The binder covers a patch of NosL, a nitrous oxide reductase accessory protein from Nitrospirota. This surface combines loops, short stretches of helix and a little strand, and offers aromatic rings, exposed backbone groups and a few charges.

Target sequence: MLVLLVFFSSGVASYAAEALKPNTKDKCSVCGMIVHPSPQWVAQIIFKDGSYAMFDGPKDMLKYYHNMPKYNKDKTQADISDIYVTDYYTAKPVKAQDITFVTGSDVMGPMGKEYVPVSDDKVKTFMVDHKGGKSVKFADIKAEDLSGEMPAQHKGH

Starting design, a 65-residue minibinder: QDFEGYTREELEEKAEELYEETMRLVEILKNDPSLSEKERAEIAEEKSRYNNEFYRYYREFLASQ

Computed backbone of the complex, before any changes:
């Protein structure tokens, strides 16, 4: 009988899955800007070893995810434990695979237009309210979609 | 354009005010369980307007000397 207590620690595993609260020193791993001023835009990748990357928006998180060698030579996608974004309507963290992203809306993030995280049941309302163009799931966002969002900028050479 | 005549200090001060309003509304969205769906949508829209203005001023502040 004692065992049961010990057995569980099953609660321990669930703790490892919680989103982290950014501290005032955390910087976006893509653009280098401080993350704290935009808590409603926070995205994060948590690695299996407990390290993390913070982002000031889903778009920069997606850029990092789809080109990790550019941003972190010591990690691959296989090292990821969890990915969190911030729900537009609740301002609470949610797992990236558990929410819908809306592109082409009039909602601005720190890097301009965004992949706005929206609960599945509110996507239609959001797109009407914000002239959103398309909804996509995390798994359906490809690297080429992000290249199109940053067209080969002759200005940026 | 809208920033003509602003000093760096005025840009920072305005950005801070907009940030504080954005955060006040974010906290309401996070912590008020009594919001109806309509109220939540209205507050999220107000938050979005302050958020967009914050980034307008904050980006100008970062670009200033």
């Amino acid at each position: 009988m004692l065992v049961l207590l010990v057995f569980f620690s099953s609660g321990v595993a669930s703790y490892a899955a919680e989103a982290l609260k950014p501290n005032t020193k955390d910087k976006c791993s893509v653009c280098g800007m401080i993350v704290h001023p935009s808590p409603q835009w926070v995205a994060q990748i948590i690695f299996k070893d407990g390290s993390y990357a913070m982002f000031d928006g889903p778009k920069d998180m997606l850029k990092y995810y789809h080109n990790m060698p550019k941003y972190n030579k010591d990690k691959t996608q296989a090292d990821i434990s969890d990915i969190y974004v911030t729900d537009y309507y609740t301002a609470k963290p949610v797992k990236a695979q558990d929410i819908t992203f809306v592109t082409g809306s009039d909602v601005m993030g720190p890097m301009g237009k965004e992949y706005v995280p929206v609960s599945d049941d509110k996507v239609k309302t959001f797109m009407v309210d914000h002239k959103g163009g398309k909804s996509v799931k995390f798994a359906d966002i490809k690297a080429e979609d992000l290249s199109g969002e940053m067209p080969a900028q002759h200005k940026g050479h | 354009q809208d920033f003509e005549g602003y000093t760096r200090e005025e840009l920072e001060e305005k950005a801070e005010e907009l940030y504080e309003e954005t955060m006040r509304l974010v906290e309401i969205l996070k912590n008020d369980p009594s919001l109806s769906e309509k109220e939540r949508a209205e507050i999220a829209e107000e938050k979005s307007r302050y958020n967009n203005e914050f980034y307008r001023y904050y980006r100008e502040f970062l670009a200033s000397q």

The binder's first helix lies against target residues P37, P39, Q40 and A91. Its second helix runs from the target's K122, past Y88, Y89 and H130, to W41 and the M108–P110 loop. All structures here are computed, and each effect on binding comes from a calculated interface score rather than a measurement. Every trial mutates the best binder so far, called the template, and is compared with it.

## Trial 1: K30N

Binder K30, in the first helix, rests against the target's A91. Replacing it with asparagine is predicted to weaken binding greatly. The variant has no reliable placement on the target, so its contacts cannot be read. Asparagine may lack lysine's reach, and it is also less favorable in a helix.

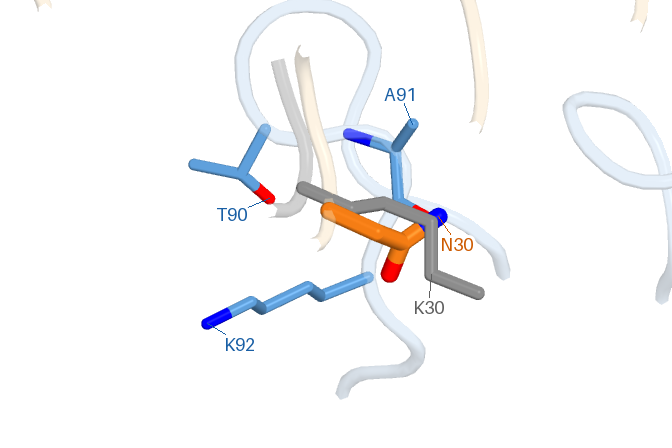
K30N beside target T90, A91 and K92, with the old side chain gray, the new one orange and target residues blue. In every panel, a dashed line is a polar contact in that particular model; the description keeps to bonds found in a majority of the models.

## Trial 2: Y58N

Y58, in the second helix, has no consistent contact with the target. Asparagine here is far superior by the score, and this design becomes the template. N58 makes no lasting contact either, so the contacts leave the gain unexplained.

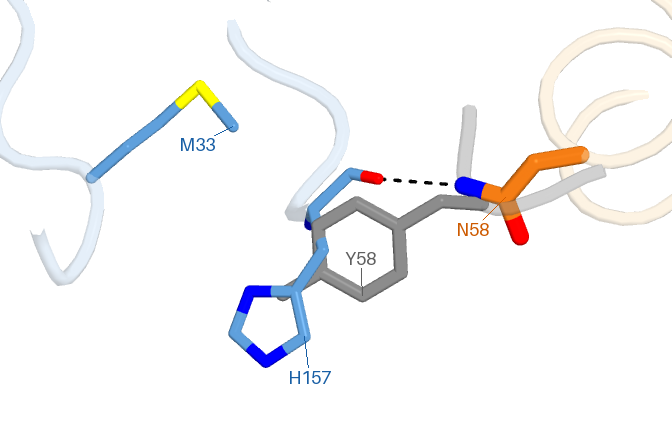
Y58N with target M33 and H157.

## Trial 3: A44V and N52S

Binder A44 nestles against target Y88 and Y89, its backbone hydrogen-bonding to Y88. Binder N52 lies on M108 and hydrogen-bonds to the backbone of D106 and M108. The pair of mutations is far inferior by the score, and no dependable pose emerges. Branched valine could crowd the tyrosines, or serine could fall short of the loop; the trial cannot separate these.

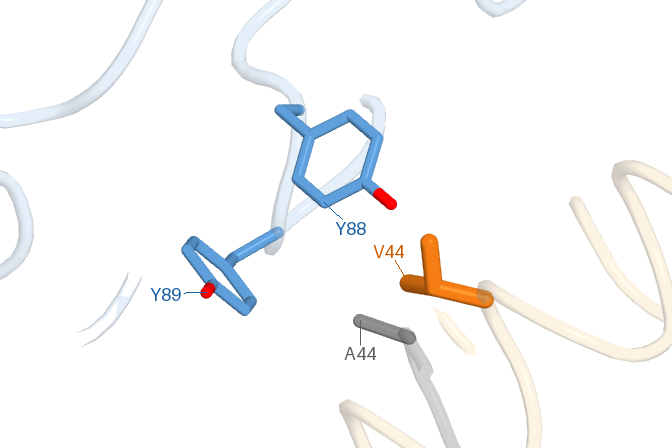
A44V beside target Y88 and Y89.

## Trial 4: E45K and R56M

Binder E45 hydrogen-bonds to target Y88 and H130 but sits near D129, another negative charge. R56 has no stable partner on the target. Together the mutations are predicted to strengthen binding, and both join Y58N in the template.

K45 lies against D129 and H130 and forms a salt bridge with D129, while M56 stays uninvolved. Elsewhere, binder K30 gains contact with K92 and binder S48 leaves Y88. Turning repulsion into attraction is the likeliest reason for the gain, though neither mutation is tested alone.

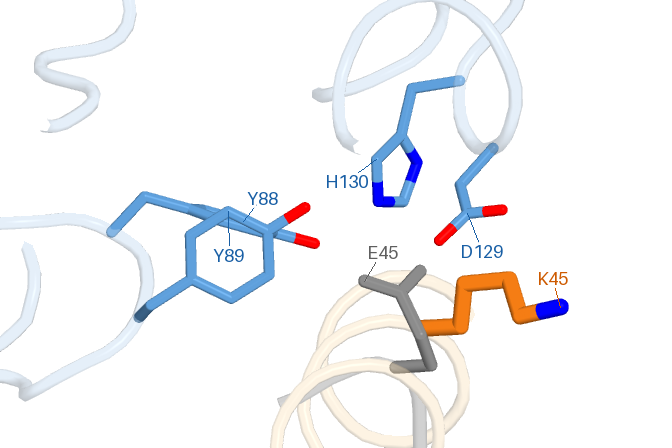
E45K among target Y88, Y89, D129 and H130.

## Trial 5: F54Y

F54, in the second helix, does not engage the target. With tyrosine the score is essentially unchanged, and the template stands. The added hydroxyl finds no regular target partner, which probably explains its neutrality.

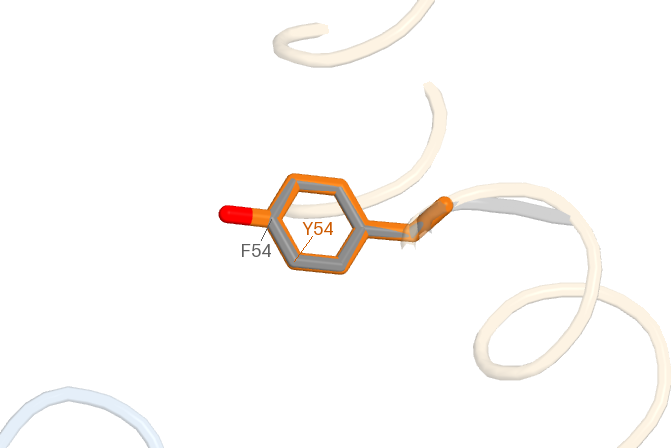
F54Y, with no target residue near enough to draw.

## Trial 6: A41N

Binder A41 only grazes target Y89, T125 and D129. Asparagine leaves predicted binding about the same and is not kept. N41 does hydrogen-bond to the target's K122, but an exposed hydrogen bond may do little more than replace bonds to water.

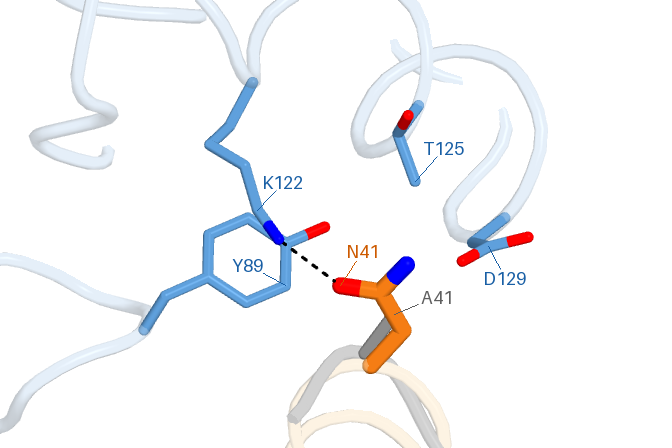
A41N near target Y89, K122, T125 and D129.

## Trial 7: F3N and L29V

F3, in the binder's opening loop, makes no sustained target contact, while L29, in the first helix, brushes target Y88, Y89 and T90. This variant is far inferior by the score.

N3 remains free, and V29 skims Y89, T90 and A91. Binder R40 loses its hold on Y89, and the K45–D129 salt bridge disappears. Leucine may help seat the second helix, although F3N could also contribute.

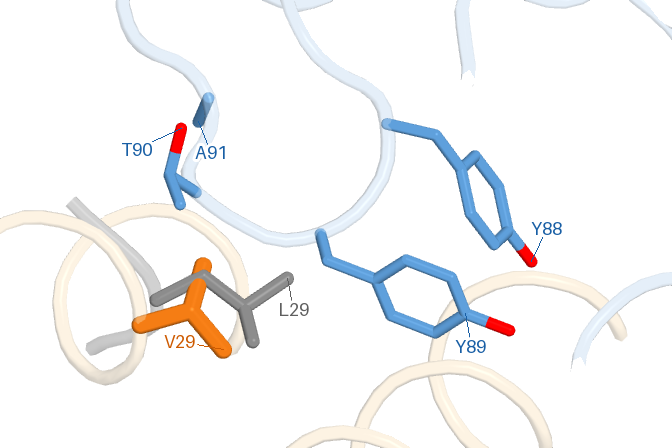
L29V beside target Y88, Y89, T90 and A91.

## Trial 8: Q1H

Q1, at the binder's tip, has no fixed target partner. Histidine makes no appreciable difference to the score and is not adopted. It too stays unattached, as one might expect at a loose chain end.

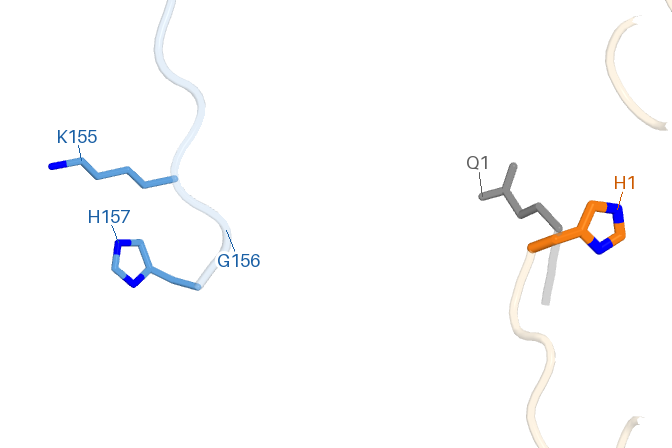
Q1H with target K155, G156 and H157.

## Trial 9: E20V and Y55F

E20, in the first helix, has no regular target contact; Y55, in the second, covers target M108, G109 and P110. Predicted binding holds about level, and the template stays. V20 adds no contact, while F55 keeps all three and also meets W41. The ring therefore seems to matter more than its hydroxyl.

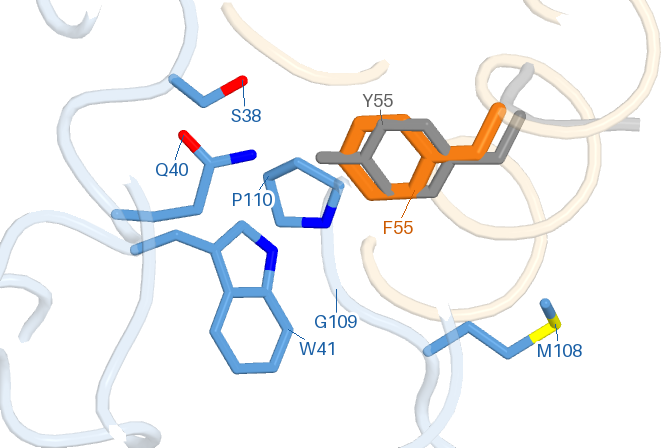
Y55F between target W41 and the M108–P110 loop.

## Trial 10: Y55H and R59A

Binder Y55 lies on the M108–P110 loop, and R59, one turn farther along, leans on target Q153. The two mutations are predicted to weaken binding.

H55 keeps G109 and P110 but loses M108, and A59 no longer reaches the target. Binder N51 also trades its hydrogen bonds with Q40 and W41 for one to the M108 backbone. Reduced packing at either mutated position could be responsible.

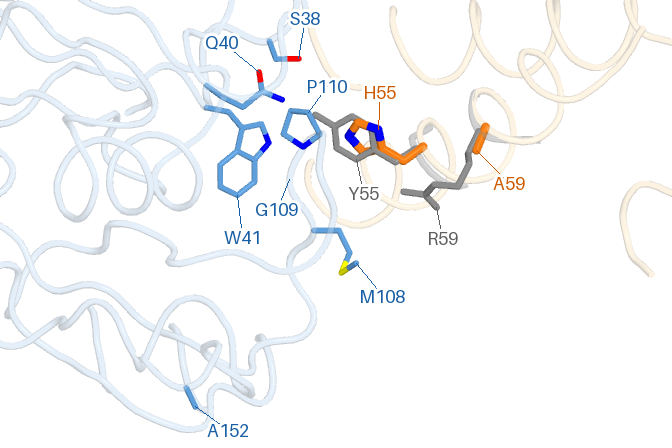
Y55H and R59A near target W41, M108, G109, P110 and A152.

## Trial 11: F3W and A41W

Binder F3 has no settled target contact, and A41 lightly touches Y89, T125 and D129. The double tryptophan variant is inferior by the score. W3 gains no partner, whereas the binder's W41 presses on all three neighbors and hydrogen-bonds to D129. These added contacts do not explain the decline, which could come from either mutation.

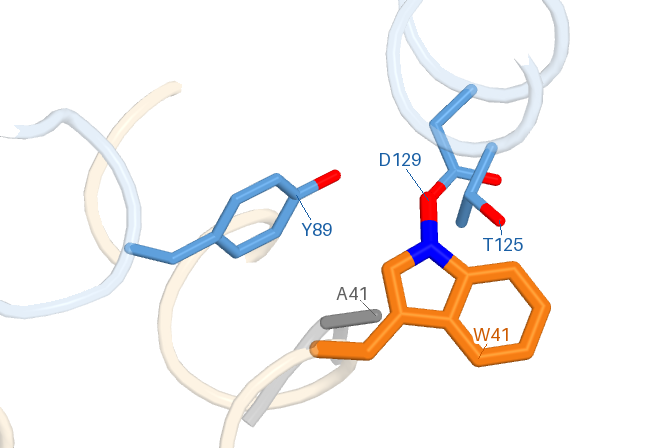
A41W against target Y89, T125 and D129.

## Trial 12: Q1S and F3Y

Neither Q1 nor F3 holds on to the target. Serine and tyrosine score about the same as the template, which is retained. Both new residues also remain unengaged, suggesting that the opening loop tolerates modest changes.

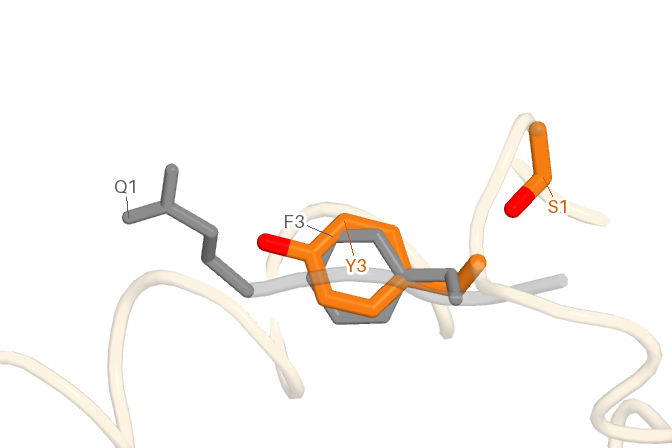
Q1S and F3Y, with the old binder overlaid on the new pose and no target residue close enough to show.

## Trial 13: L29R

Binder L29 makes only glancing contact with target Y88, Y89 and T90. Arginine is predicted to weaken binding sharply, and the variant cannot be placed with confidence. A long, charged side chain may disrupt packing where leucine fits. Trial 7 is consistent with a need for leucine's shape here, since the smaller valine also appears in a much poorer design.

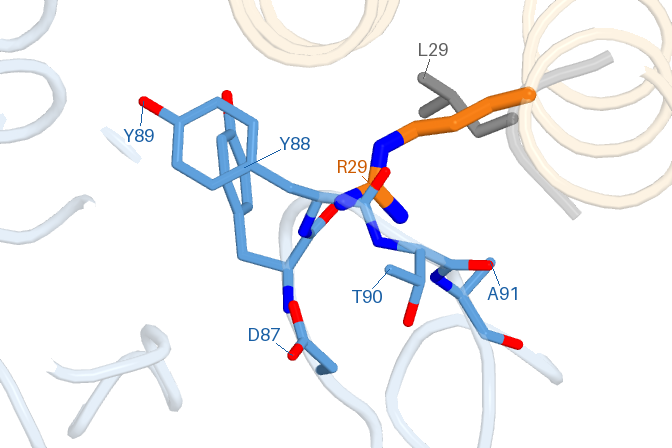
L29R overlaid on the template's pose, near target D87, Y88, Y89, T90 and A91.

## Trial 14: Y55W

Y55 spreads its ring over the target's M108–P110 loop. Tryptophan has little effect on predicted binding, so tyrosine stays. W55 preserves the packing and adds a hydrogen bond to the M108 backbone. Apparently the site accepts a larger ring without rewarding it.

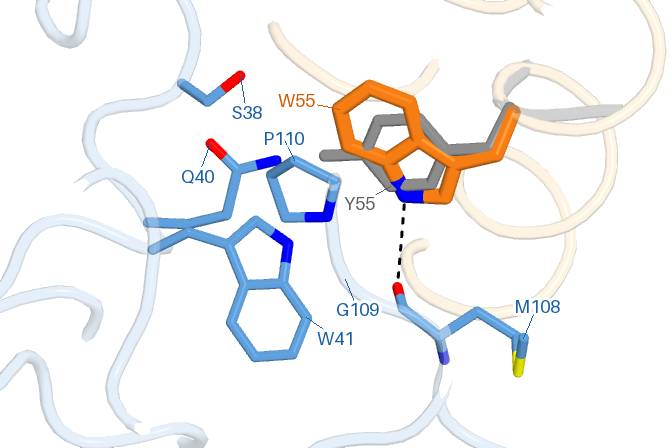
Y55W beside target W41, M108, G109 and P110.

## Trial 15: R40E and Y55R

Binder R40 lies against target Y89 and hydrogen-bonds to its backbone, while Y55 covers M108 through P110. By the score this combination is far inferior, and its pose is too uncertain to interpret. Glutamate cannot donate a hydrogen bond as arginine does, and arginine lacks tyrosine's ring; either loss might suffice.

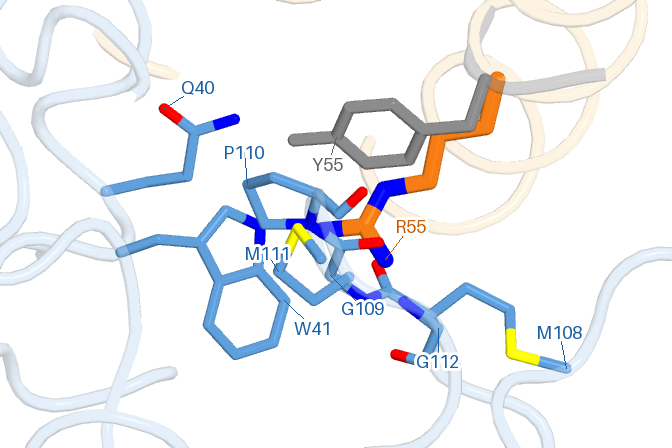
Y55R overlaid on the template's pose, near target Q40, W41 and M108 through G112.

## Trial 16: Y55N

Here only Y55, with its contacts to target M108, G109 and P110, is mutated. Asparagine is predicted to weaken binding.

N55 hydrogen-bonds to the G109 backbone but gives up the packing. Binder N51 loses its bond to W41 and gains one to the M108 backbone. Since phenylalanine and tryptophan are tolerated, this site probably needs a broad aromatic surface more than a polar bond.

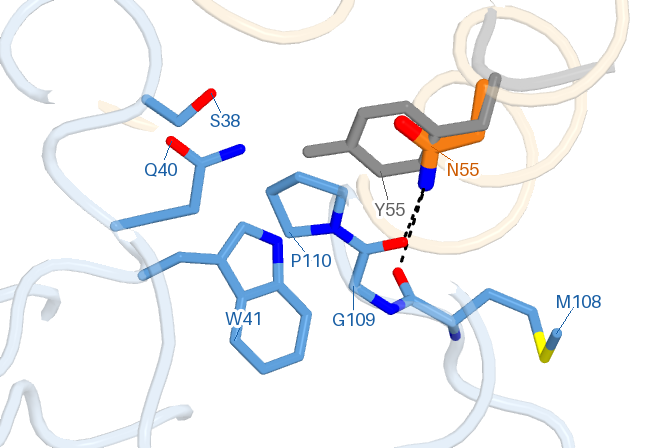
Y55N near target Q40, W41, M108, G109 and P110.

## Trial 17: T22I

T22, in the first helix, just reaches the target's Q40. Isoleucine is far inferior by the score. Its own contact with Q40 remains faint, but binder N51 loses its bonds to Q40 and W41 and turns to the M108 backbone. The bulkier, nonpolar side chain may disturb this polar network indirectly.

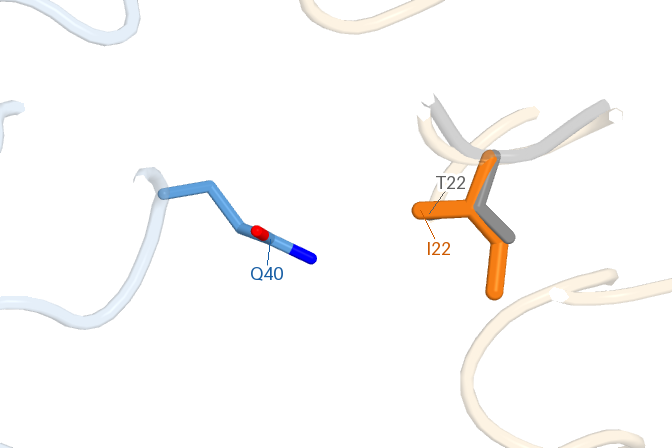
T22I beside target Q40.

## Trial 18: R40Y and Y55S

Binder R40 engages the backbone and surface of target Y89, and Y55 rests on the M108–P110 loop. The mutations are predicted to weaken binding severely, and no trustworthy pose results. Serine probably forfeits the loop packing, as asparagine does, and tyrosine may not reproduce arginine's backbone bond. Their separate shares are unknown.

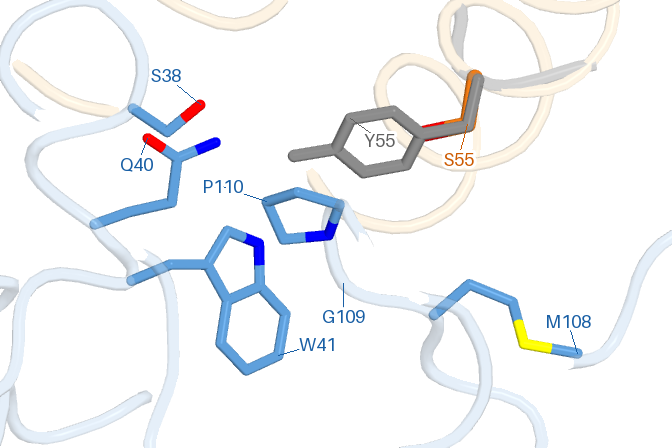
Y55S overlaid on the template's pose, near target W41, M108, G109 and P110.

## What this target wants

The best design carries Y58N, E45K and R56M. It is far superior to the start by the score, and its interface is predicted with confidence.

Final sequence: QDFEGYTREELEEKAEELYEETMRLVEILKNDPSLSEKERAEIAKEKSRYNNEFYMYNREFLASQ

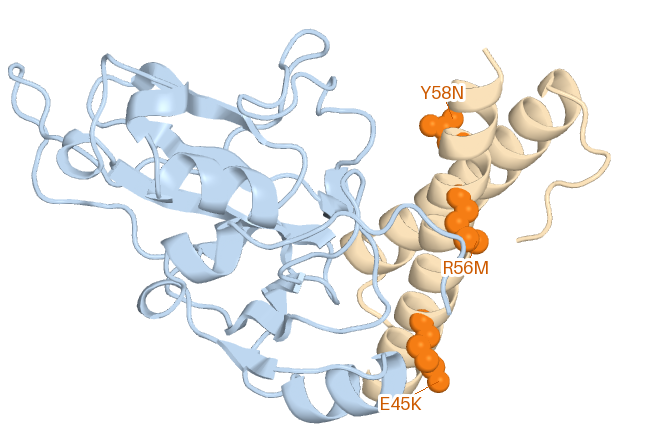
The final complex, with the target pale blue, the binder pale orange and the changed side chains as orange spheres.

The predictions favor a second helix carrying lysine at 45, opposite target D129, and a large aromatic ring at 55, over M108–P110. Binder N51 bonds to target Q40 and W41, an arrangement disturbed in several poorer variants. R40 and the small A44 against the target's tyrosines, N52 on the loop backbone and R59 on Q153 look worth keeping, though they are changed only in pairs. Asparagine at 58 is strongly favored over tyrosine, for reasons the contacts do not reveal.

In the first helix, the predictions favor keeping T22, L29 and K30, even though the first two scarcely meet the target. Binder Y19, M23 and V26 against target P37, P39 and Q40, and binder E37's salt bridge with K122, complete the modelled interface but are untested.

The computed results argue against a small polar residue at 55, isoleucine at 22, arginine at 29, asparagine at 30 and, more tentatively, an acid facing D129. Extra contacts from position 41 bring no predicted benefit in the variants tried.